Biochemist: The target is the probable 2-dehydro-3-deoxy-6-phosphogalactonate aldolase from Rhizobium meliloti: MDRIPLPPMERPLIAILRGLKPEEAEGVVGALIETGFTAIEIPLNSPDPFRSIETAVKMAPAGCLIGAGTVLTTAQVERLADVGGRLMVSPNVEPAVIRLAATKGMVTMPGVFTPTEALAAAAAGASGLKFFPASVLGPSGITAIRAVLPGDLEIAAVGGVSEVNFADYAAIGIRSFGLGSSLYKPGMSAGDVRQRAIATLAAYDAVYGGQQ

The starting design is a 65-residue minibinder: GFYIVKRLVDADADHPALQTSGYQARKAVFRGLMAKGLDNLTDDERSDLEDVAIYLAALLDHARQ

The two are predicted to dock like this:
């Protein structure tokens, strides 16, 4: 099975908008896009999440990856496809979910914490892996699991990641991140999100901006 | 929040999604942090607890449907 690759991104950062309400989607997603984010996932345990995803899909420029997190079932993959989602993020490794999303042309990022999960996700054809929670594994735990994976597989750190620790992950060759509560919490205004996004992108560029 | 997740973990069901090394390892992290007592956690430990609780809540809600 040919995996669907992550598209080239200036900054391989996925915004995670857990708890986003549909009425907040235009403002919050707009702030993220305007500051420079090109990948956004809305967790399915958010209020009325497919309305928010559909809004994000409609407003996003071509080339932005918009989709869902907390995808647990093939029925949810079908719903995600129906609203135009192209990014499938899951907390766990369910091969049937990964394969169906890939068949529909989605970029897939299942969450892993153990070598068995990481190998199973790679075998299922995941576009990349999210190490979650990354802070519990730590850089040494991530390095150990990565050693048994294909060298070209995209790896993202998720959980406990913010602008203050990008350098720790850069030191072990991680360049991709999922950013949740450091970027967005329920109740934040679009202006608050914009400020966090600006600070986050500036810090990312400070660590990675001299690298090709 | 955390005590609701603890109740779900303590009563967890026999579901294939819960029979994985990933679930069992994160459950162990959650239980260890809860056993320390919420008032005794560092900020980093509380952040870790939040992350594993998010994971566990999602899987446990799914398994109960």

How does it sit?

Structural biologist: All the structures and outcomes here are a model's predictions, plausible but unmeasured. On binder helix 2, S21, A25 and V29 meet target T114, F113 and V136, respectively, while R26 reaches target E117. Helix 3 runs from D48, beside target S135, past the target's F132 and P133 loop to H62, against target L72.

Biochemist: What does binder edit D51→F do?

Structural biologist: D51 rests on target F132 and P133 and hydrogen-bonds to the G160 backbone. Predicted affinity increases slightly, making this mutant the current lead. The ring lies against target F132, P133, G159 and G160, perhaps just offsetting the loss of that bond and of binder I54's packing against target R18.

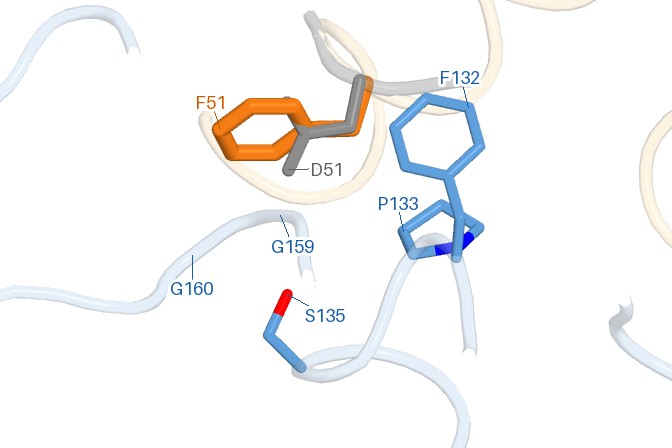
D51→F near target F132, P133, G159 and G160, with the old side chain gray, the new one orange and target residues blue. Each close-up shows one of several predicted models, with close polar atoms joined by dashes; some don't hold up in repeat predictions, and the text doesn't count them.

Biochemist: And D44→K?

Structural biologist: D44, on helix 3, has no lasting contact with the target. The edit is expected to help and is kept. Lysine hydrogen-bonds to the backbone of target S135, probably because it is longer and, unlike aspartate, can donate to a carbonyl.

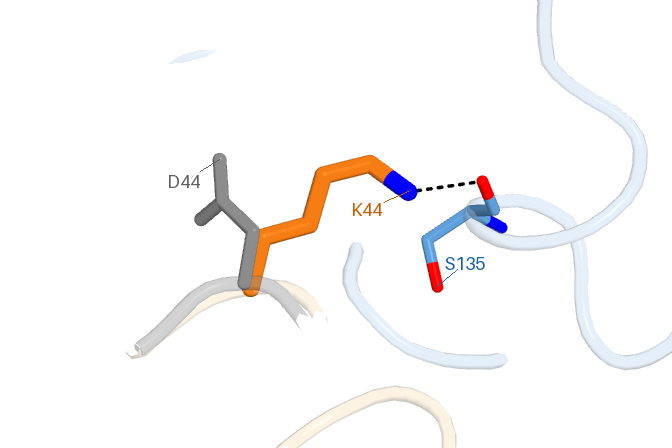
D44→K beside target S135.

Biochemist: What about A25→R + R26→Y?

Structural biologist: Both original residues touch target F113, and R26 also makes a salt bridge to E117 and a hydrogen bond to the F132 backbone. The mutant comes out far behind in the prediction and is dropped. It cannot be placed reliably on the target, so there are no new contacts to interpret.

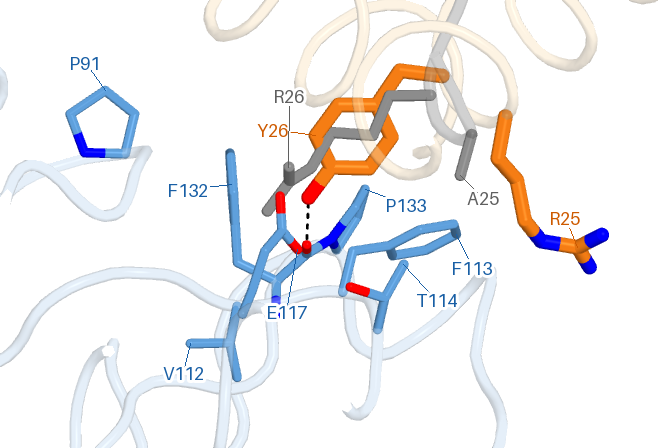
A25→R + R26→Y near target F113, T114, E117 and F132.

Biochemist: And R26→Y alone?

Structural biologist: This replaces the same arginine, with its links to target F113, E117 and F132, but leaves binder A25. Predicted affinity decreases sharply, so R26 stays. Tyrosine keeps the backbone bond and touches target F113, F132 and P133, but the salt bridge goes, and binder S21 and V52 lose packing. Both the missing charge and the rigid bulk may contribute.

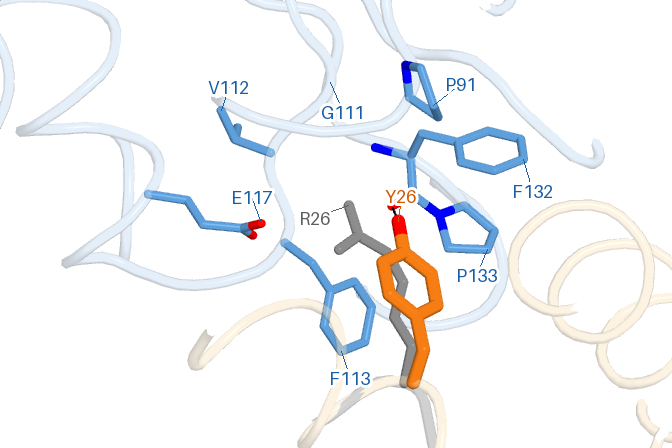
R26→Y among target F113, E117, F132 and P133.

Biochemist: How does I54→W + L59→M fare?

Structural biologist: On helix 3, I54 only grazes target R18, and L59 lies against target N92. The pair is slightly superior by the score and joins the current lead. Tryptophan spans target R18, T70, P91 and F132, methionine stays on N92, and binder D48 and F51 gain some packing. The broad indole may fill space that isoleucine leaves open, though neither edit is assessed alone.

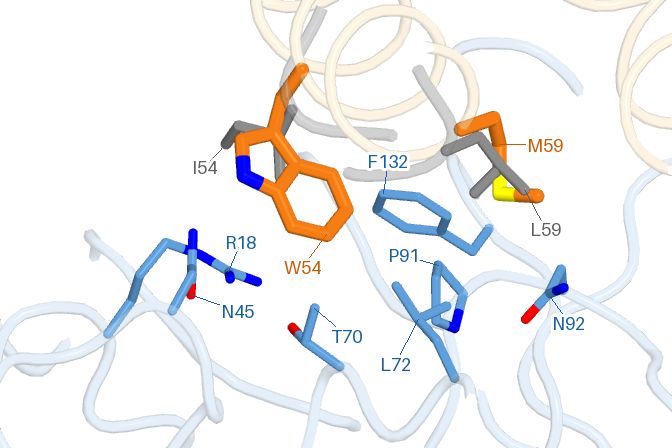
I54→W + L59→M with target R18, T70, P91, N92 and F132.

Biochemist: What does R26→Y do in this background?

Structural biologist: Arginine still holds target F113, E117 and the F132 backbone. The edit is again expected to hurt, though less severely, and is not kept. Tyrosine makes the same contacts as before, without the salt bridge, while binder D48 and Y55 lose packing. The ring seems to unsettle other parts of the interface.

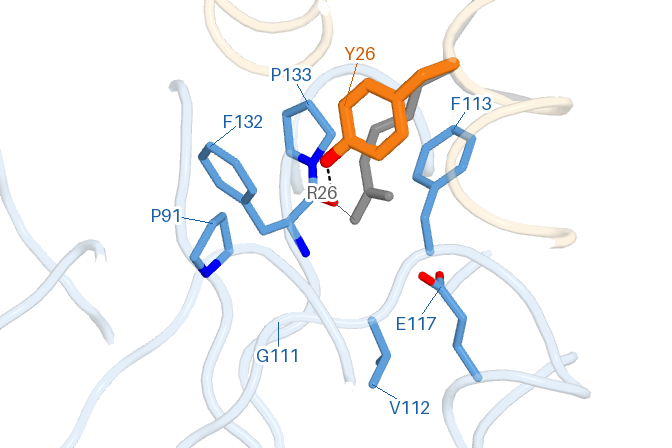
R26→Y beside target F113, E117, F132 and P133.

Biochemist: What happens with F51→N?

Structural biologist: F51 covers target F132, P133, G159 and G160. The edit is predicted to be harmless but brings no gain, so the current lead stands. Asparagine touches only P133, and binder D48 loses packing against target S135. The ring's extra contacts apparently count for little here.

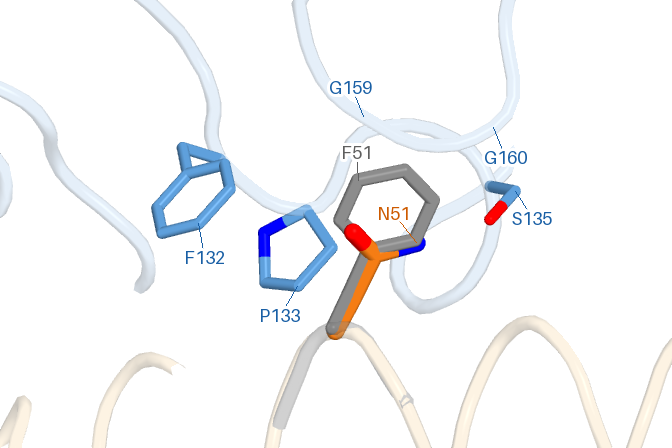
F51→N near target F132, P133, G159 and G160.

Biochemist: And D48→I?

Structural biologist: D48 hydrogen-bonds to target S135 and nestles against it and V136. Isoleucine is predicted to be harmful and is left out. It touches both residues but cannot make that bond. Binder K44 also loses its bond to S135, and binder V29 its contact with target F113, suggesting that a polar group here supports several interactions.

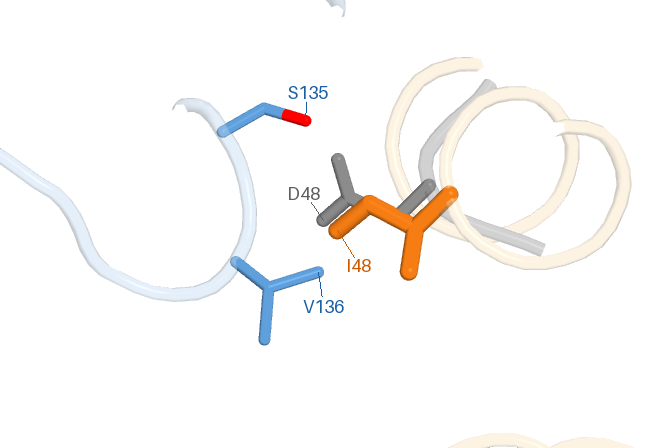
D48→I beside target S135 and V136.

Biochemist: What about D12→N + R46→F?

Structural biologist: Neither D12 on helix 1 nor R46 on helix 3 consistently touches the target. The mutant comes out slightly ahead in the prediction and becomes the current lead. The new residues make no steady contact either, so the interface does not explain the gain.

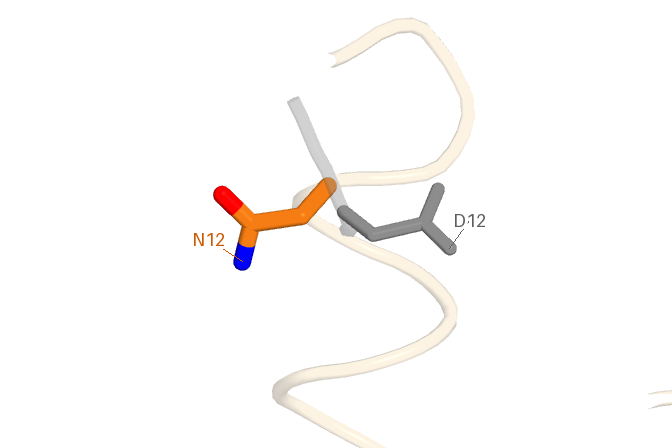
D12→N, with no target residue near enough to draw.

Biochemist: Suppose position 51 reverts, with F51→D?

Structural biologist: The ring still lies across target F132, P133, G159 and G160. Predicted affinity is essentially unchanged, and F51 is retained. Aspartate keeps F132 and P133, while binder K44 gains a hydrogen bond to target S135, which may compensate. Phenylalanine's earlier small advantage seems to depend on the background.

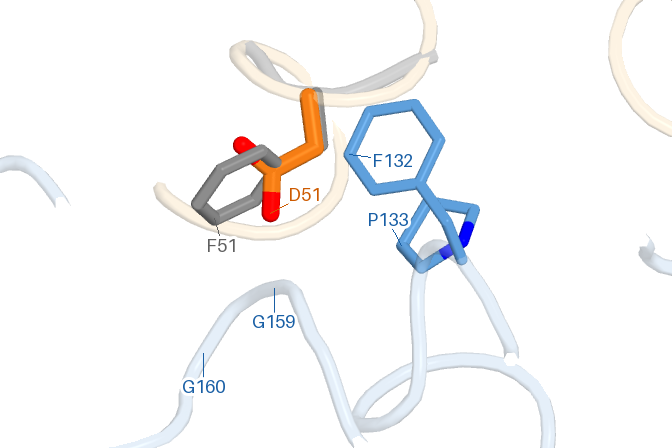
F51→D with target F132, P133, G159 and G160.

Biochemist: How about R26→V + F51→T?

Structural biologist: R26 engages target F113, E117 and F132, and F51 covers its usual patch. This mutant is slightly inferior by the score and is set aside. Valine keeps only F113, threonine touches F132 and P133, and binder M59 picks up target L72. With the salt bridge gone here too, the mild decline hints that tyrosine's penalty involves shape as well as charge, although the paired edit clouds the comparison.

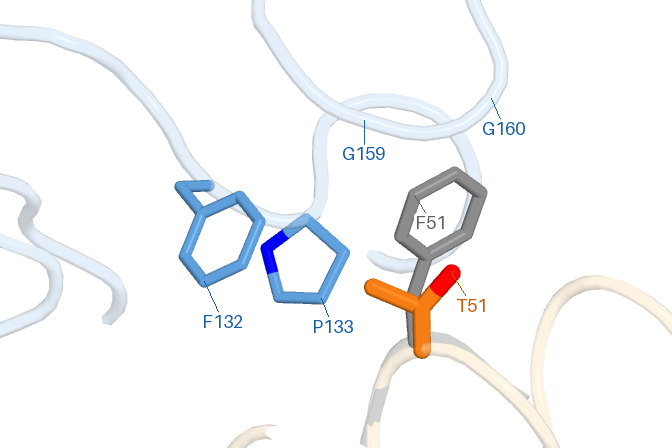
F51→T near target F132, P133, G159 and G160.

Biochemist: And I4→E + F51→N?

Structural biologist: I4, on helix 1, has no regular target partner, whereas F51 meets target F132, P133, G159 and G160. The prediction comes out about level, and neither edit is adopted. Glutamate finds no partner, asparagine touches P133 and G159, and binder M59 adds target P91. Position 51 again looks tolerant.

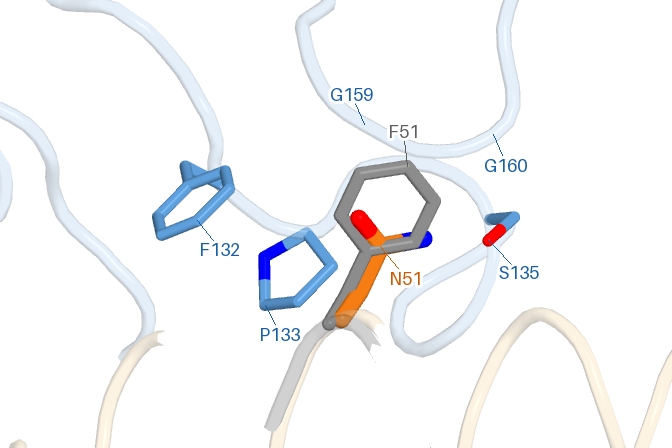
F51→N beside target F132, P133, G159 and G160.

Biochemist: What does D48→S + Y55→F do?

Structural biologist: D48 bonds to target S135 and touches V136, while Y55 rests on target P91 and F132. Predicted affinity decreases slightly, so both originals stay. Serine keeps the bond but loses V136, and binder K44 lets go of the S135 backbone. Phenylalanine keeps tyrosine's partners and adds target N92, and binder M59 reaches target L72. The losses around S135 may outweigh these additions, but the missing tyrosine hydroxyl could also matter.

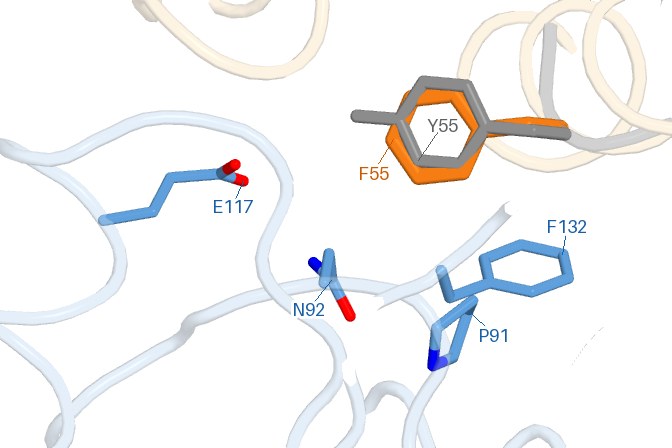
Y55→F among target P91, N92, E117 and F132.

Biochemist: And F51→Y + M59→N?

Structural biologist: F51 sits on target F132, P133, G159 and G160, and M59 leans on target N92. The pair is expected to hurt greatly and is rejected. Tyrosine keeps the ring's contacts and hydrogen-bonds to the G160 backbone, but asparagine scarcely reaches N92, which binder Y55 now touches. Given the tolerance at 51, the shorter, polar residue at 59 is the likelier cause, though no mutant isolates it.

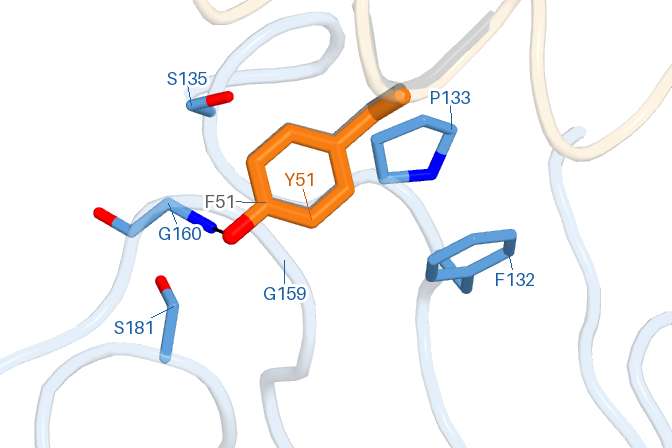
F51→Y near target F132, P133, G159, G160 and S181.

Biochemist: Which design ranks highest overall?

Structural biologist: The one carrying D12→N + D44→K + R46→F + D51→F + I54→W + L59→M, which comes out far ahead of the start in the prediction and has a confidently modelled interface: GFYIVKRLVDANADHPALQTSGYQARKAVFRGLMAKGLDNLTDKEFSDLEFVAWYLAAMLDHARQ

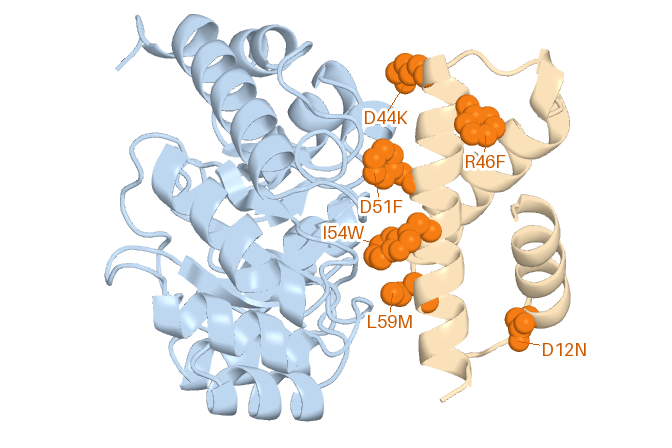
The final complex, with the target pale blue, the binder pale orange and side chains that differ from the start as orange spheres.

Biochemist: So what does this target want from a binder?

Structural biologist: The predictions favor polar anchors beside broad nonpolar packing. The anchors are binder R26, paired with target E117 and the F132 backbone, and binder K44 and D48, both bonded to target S135. For packing, they favor aromatic W54 and Y55 over target P91 and F132, together with a hydrophobic residue such as M59 against target N92. Binder S21, A25, V29, V52 and H62 complete the interface, though none is varied alone. Position 51 accepts phenylalanine, aspartate or asparagine with little difference.

They argue against tyrosine at binder position 26, with or without arginine at 25, against isoleucine at 48, and against combining tyrosine at 51 with asparagine at 59.